Client: This site on Protein xpaC mixes greasy leucine, valine and phenylalanine side chains with positively charged arginines and lysines. How does a minibinder cover the first kind while accommodating the second?

The target is MNSFLAFIVKSFISVPTTATVWLVSFFAFDQTFLLSSGFALVGGGIAYFGTSAIIKQSFLRKHRLTRKEYQYIERNLKEAKKKLARLNKSLFTVRHIPSLKQRVDLHRVTKKIYRLSKSEPRRFYLAERFYFSHLDSVVELTEKYAFLSSQPKKNSELERSLHETRRVLEELTHTIEKDLHKMLTNDIDDLHFEIDVAKNSNKQANDSAFLDQNRR

The 90-residue starting binder is SSKLERIIEITSGLIERIAAKADSEEKREGVARARRLLAALKEGLANGEPDSDATIHAAHNLIMVLIDLYDDMNIPLDEALRDEIYGLHD

Consultant: The structures and outcomes here all come from computation, not measurement. Initially, binder helix 3 lays Ile63, Met64 and Ile67 against the target, while its Asp68, Asp71 and Asp72 pair with target Lys111, Arg108 and Arg115. Helix 4 adds Tyr86 and His89 against target Leu100.

Client: What happens in the first round, with binder mutations Met64Leu and Asp72Gln?

Consultant: Predicted affinity decreases. Met64 originally rests on target Phe92 and His107, and neutral glutamine cannot reproduce Asp72's salt bridge to target Arg115. Either change could matter, but the variant cannot be placed reliably.

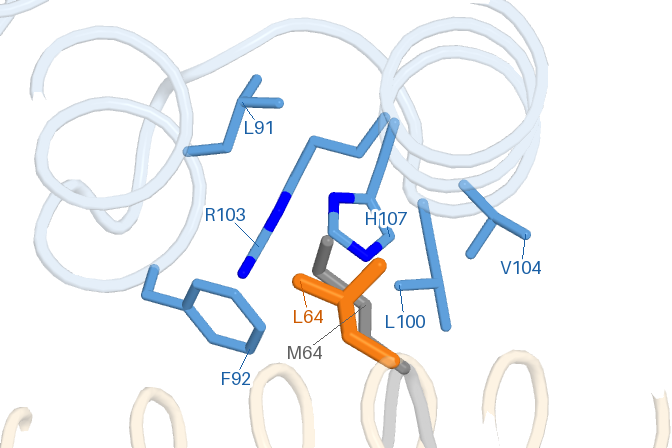
Met64Leu is overlaid on the earlier pose near target Phe92 and His107, with the old side chain gray, the new one orange and target residues blue. Here and below, any dashes link polar atoms that lie close in one sampled model; some don't hold up in repeat predictions, and the text doesn't count them.

Client: And Met64Glu with Tyr86Met?

Consultant: That ranks lower than the start. It puts a charge where methionine meets target Phe92 and removes the ring lying against target Leu100 and Lys101. Poorer nonpolar packing is plausible, though the new binding arrangement is uncertain.

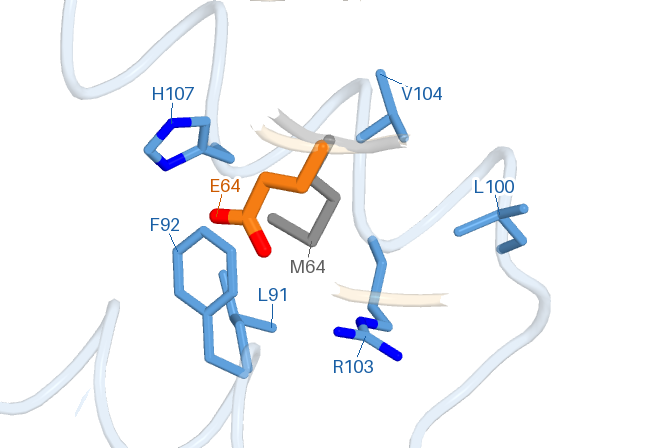
Met64Glu is superimposed on the earlier pose beside target Phe92 and His107.

Client: What about Ile56Leu and Asp68Pro?

Consultant: They are predicted to destabilize the complex. Beforehand, Ile56 touches target Arg95 and Asp68 pairs with target Lys111. Proline removes that charge and may distort helix 3, but there is no dependable pose to confirm this.

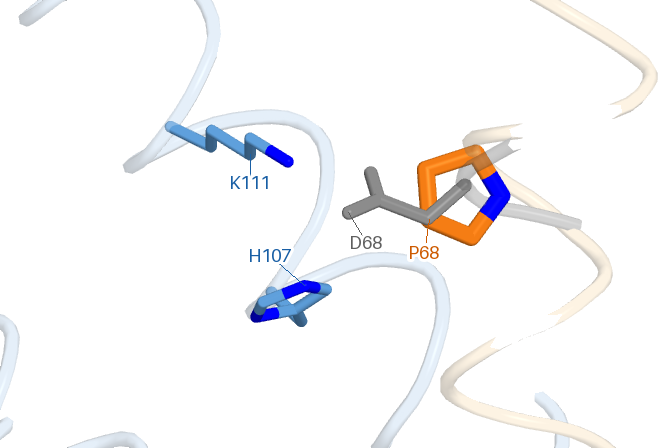
Asp68Pro is laid onto the earlier pose near target His107 and Lys111.

Client: How do His57Met and His60Gln fare?

Consultant: Predicted affinity increases, and both enter the working design. In helix 3, His57 only grazes target Thr93 and Val94, whereas methionine settles against Thr93 and Arg95. Gln60 preserves the hydrogen bond to target Arg103 and packs against Leu100. Fuller packing may explain the gain, though neither mutation is isolated.

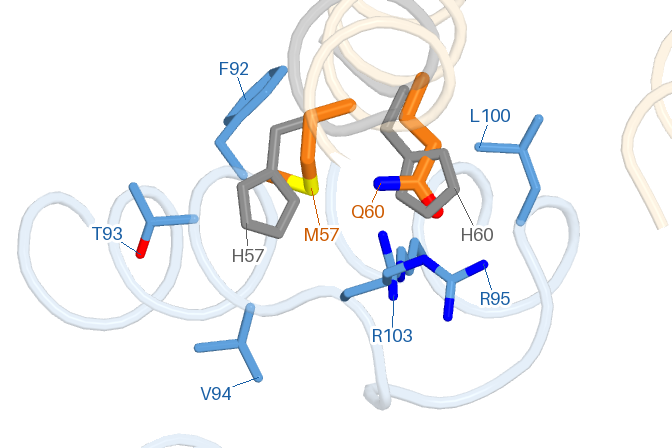
His57Met and His60Gln appear with target Thr93, Arg95, Leu100 and Arg103.

Client: What comes of Leu41Val with Ala59Ser?

Consultant: The pair is computed to be favorable and is carried forward. These positions, in helices 2 and 3, make no lasting target contact before or after. Binder Met57 gains contact with target Val94 and binder Asp68 loses packing against target His107, but the contacts offer no clear explanation.

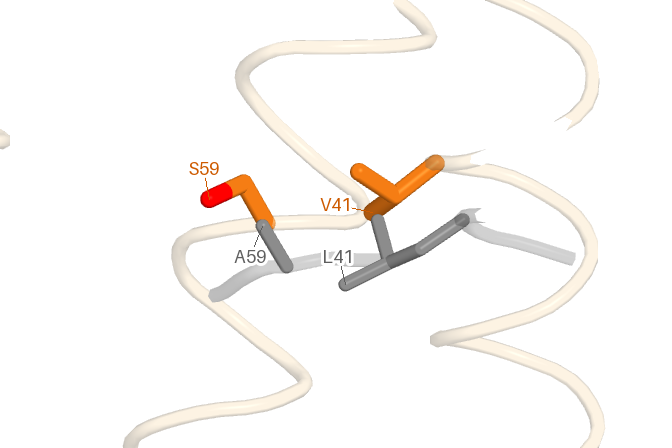
Leu41Val and Ala59Ser are shown with no target residue close enough to draw.

Client: And Met64Leu with His89Trp?

Consultant: Predicted affinity decreases sharply. Leu64 keeps target Phe92 but trades Arg103 for Val104 and His107, while Trp89, like histidine, touches target Leu100. Binder Met57 also loses target Val94 and Arg95, suggesting that the new shapes disturb the fit farther along.

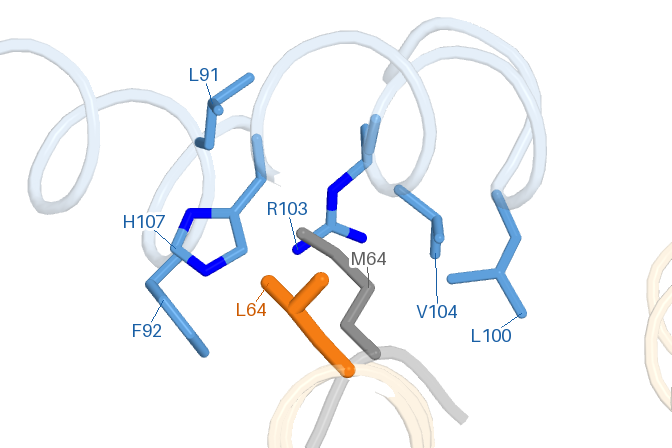
Met64Leu is shown among target Phe92, Arg103, Val104 and His107.

Client: What do Gln60His and Arg82Leu do?

Consultant: They are predicted to be neutral, so the working design stands. Either residue at 60 hydrogen-bonds to target Arg103 and touches Leu100. Leu82 removes a helix 4 positive charge near target Arg108 but scarcely reaches that residue, and any relief of repulsion brings no evident net gain.

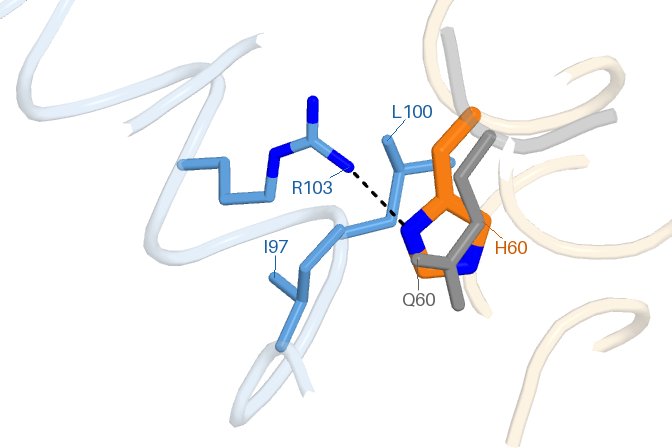
Gln60His appears beside target Ile97, Leu100 and Arg103.

Client: How about Met57Lys and Ile85Trp?

Consultant: This round ranks lower. Lysine gives up methionine's packing across target Thr93, Val94 and Arg95, perhaps repelled by that arginine. Binder Asn61 also loses its hold on target Phe92. Position 85, in helix 4, has no persistent target contact either way.

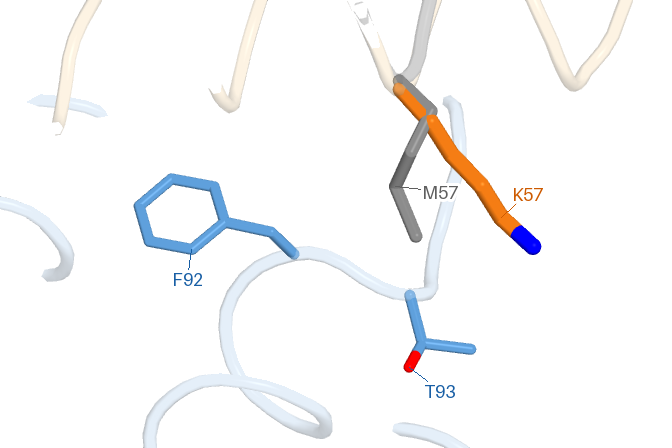
Met57Lys is shown near target Phe92 and Thr93, with the old binder laid onto the new pose.

Client: And Arg33Met, Gln60Phe and Ile85Trp together?

Consultant: They are predicted to be strongly deleterious. Phe60 lies against target Leu100 and Arg103 but cannot supply glutamine's hydrogen bond, a plausible cost. In helix 2, Met33 loses arginine's glancing contact with target Phe92, and binder Asn61 loses its bond to that residue's backbone. Trp85 again finds no steady partner.

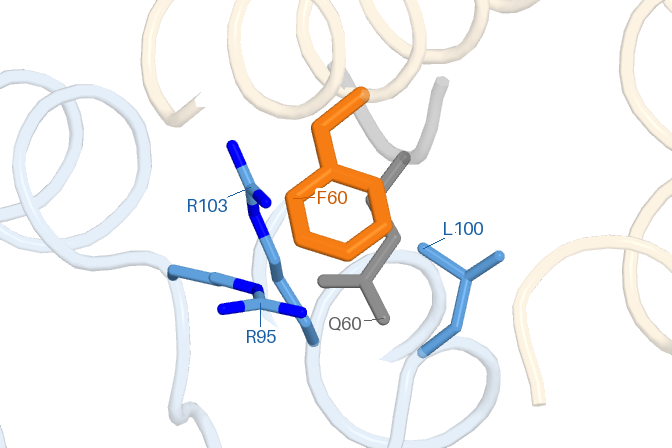
Gln60Phe is drawn with target Arg95, Leu100 and Arg103.

Client: What follows from Arg33Ile, Ile63Val and Met64Asp?

Consultant: The combination is computed to be unfavorable. Val63 still meets target Leu100, while Ile33 no longer brushes target Phe92. Asp64 gains a hydrogen bond to target His107, but holding a charge against Phe92 may cost more than that repays. Binder Gln60 also loses its bond to target Arg103.

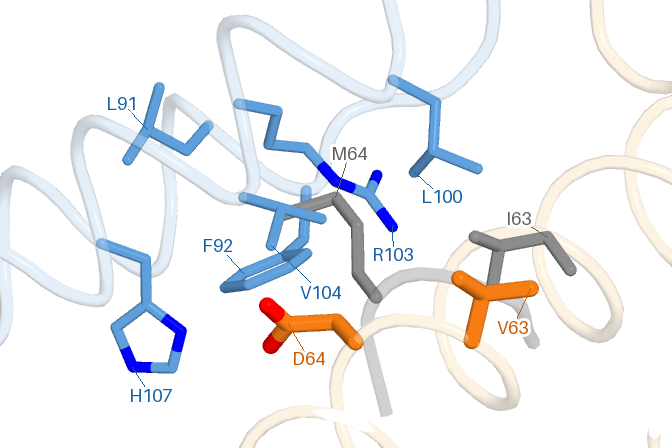
Met64Asp and Ile63Val appear with target Phe92, Leu100 and His107.

Client: What about Met57His, Ile63Phe and Asp68Gln?

Consultant: These are predicted to stabilize the complex, and all join the working design. The restored His57 now hydrogen-bonds to the backbone of target Phe92 and Val94 while retaining methionine's contacts with Thr93 and Arg95. Phe63 stays on target Leu100. Gln68 exchanges a salt bridge to target Lys111 and a hydrogen bond to His107 for a bond to target Asn88 and packing against Phe92 and His107. No single mutation can take the credit, but histidine's fit appears to depend on its surroundings.

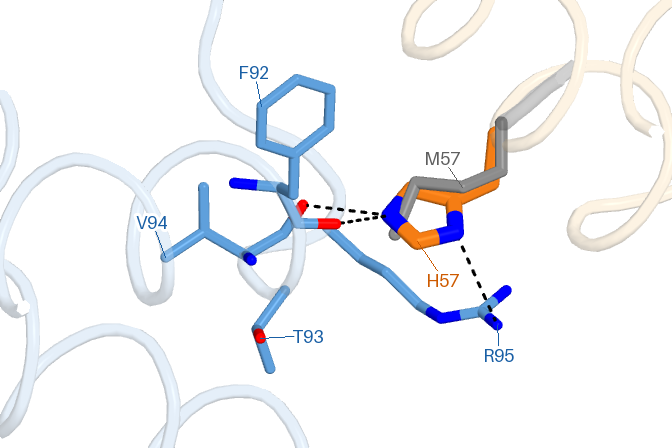
Met57His is shown alongside target Phe92, Thr93, Val94 and Arg95.

Client: How do Asp53Gln and His57Asp compare?

Consultant: Predicted affinity decreases. Gln53, in helix 3, loses aspartate's hydrogen bond to target His96. Asp57 forms a salt bridge with target Arg95 but surrenders histidine's backbone bonds, and binder Gln68 loses its contacts. The new charge pair apparently cannot compensate.

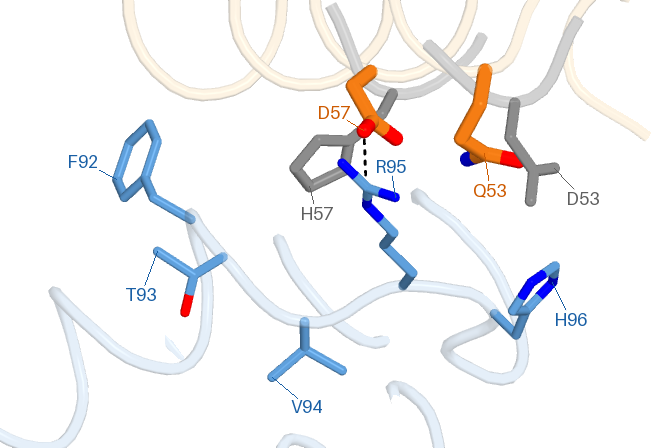
His57Asp and Asp53Gln are drawn near target Phe92, Val94, Arg95 and His96.

Client: And Asn61Val with Asp72Gln?

Consultant: That ranks far lower. Val61, in helix 3, still touches target Phe92 but cannot make asparagine's hydrogen bonds to its backbone and to target Arg103. Gln72 drops the salt bridge to target Arg115. Both polar losses may contribute.

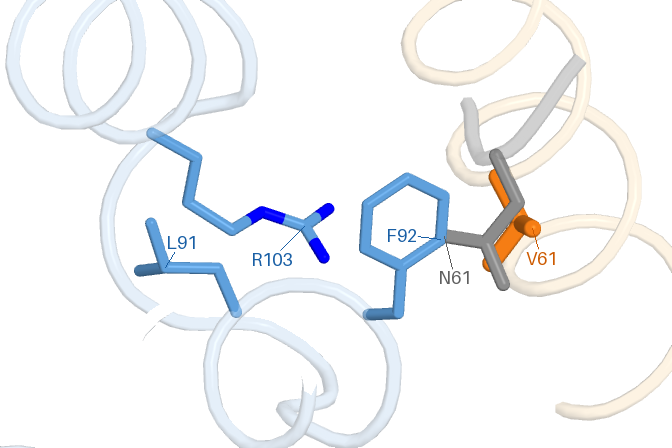
Asn61Val appears with target Leu91, Phe92 and Arg103.

Client: What happens with Arg33Ala and Tyr86Phe?

Consultant: They are predicted to be deleterious. Arg33 by now rests against target Phe92, and alanine loses that contact. Phe86 keeps tyrosine's contacts with target Leu100, Lys101 and Val104. That points toward position 33, although the missing hydroxyl could also matter.

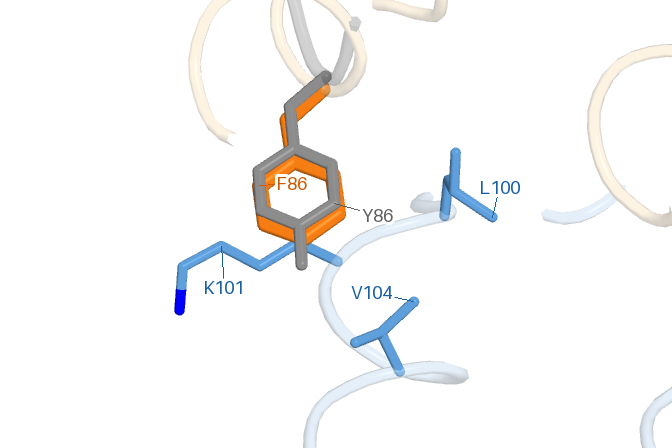
Tyr86Phe is shown with target Leu100, Lys101 and Val104.

Client: Suppose Arg33Ala comes with Asn61Asp instead?

Consultant: This is computed to be unfavorable too. Asp61 makes a salt bridge to target Arg103, but neither it nor binder His57 now bonds to the backbone of target Phe92. Ala33 also abandons Phe92, so a looser grip there is a likely cause.

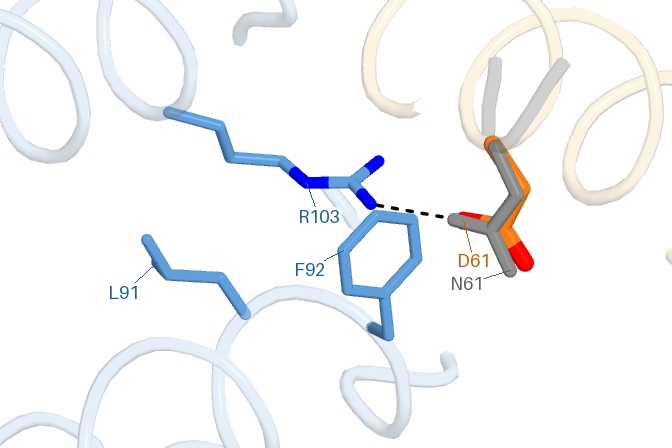
Asn61Asp is drawn beside target Leu91, Phe92 and Arg103.

Client: And Arg33Lys, Asn61Ala and Gln68Ile?

Consultant: They are predicted to destabilize the complex greatly. Lys33 and Ala61 only skim target Phe92, and asparagine's hydrogen bonds vanish. Ile68 keeps glutamine's packing but loses its bond to target Asn88. Nonpolar contact seems a poor substitute for these polar links.

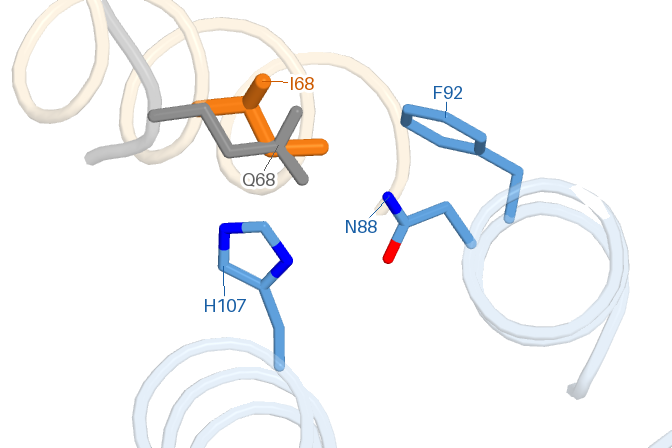
Gln68Ile appears among target Asn88, Phe92 and His107.

Client: Which design comes out best overall?

Consultant: The working design carrying Leu41Val, Ala59Ser, His60Gln, Ile63Phe and Asp68Gln, with position 57 back at histidine. It ranks far higher than the start, and its interface is predicted with confidence.

Its sequence is SSKLERIIEITSGLIERIAAKADSEEKREGVARARRLLAAVKEGLANGEPDSDATIHASQNLFMVLIQLYDDMNIPLDEALRDEIYGLHD

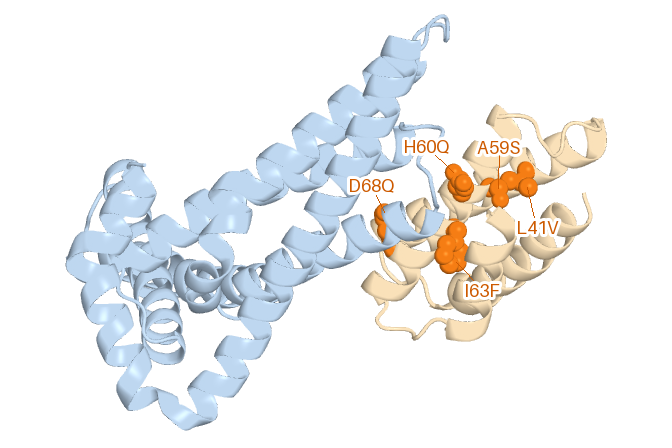
The whole final complex shows the target in pale blue, the binder in pale orange and side chains that differ from the start as orange spheres.

Client: So what does this target want from a binder?

Consultant: The predictions favor a nonpolar center, with binder Phe63, Met64, Ile67 and Tyr86 covering target Phe92, Leu100 and Val104, and binder Arg33 also reaching Phe92. Around it they favor hydrogen-bonding side chains: His57 and Asn61 for the target backbone, glutamine or histidine at 60 for target Arg103, and Gln68 for target Asn88. Binder Asp53, Asp71 and Asp72 supply acidic partners for target His96, Arg108 and Arg115.

Because the mutations come in groups, lessons about single positions remain inferences. Still, the predictions discourage leucine or acids at 64, lysine or aspartate at 57, phenylalanine at 60, proline at 68, and replacing Arg33 or Asn61. Even on this positively charged surface, they do not favor gaining a salt bridge at the cost of hydrogen bonds to the backbone.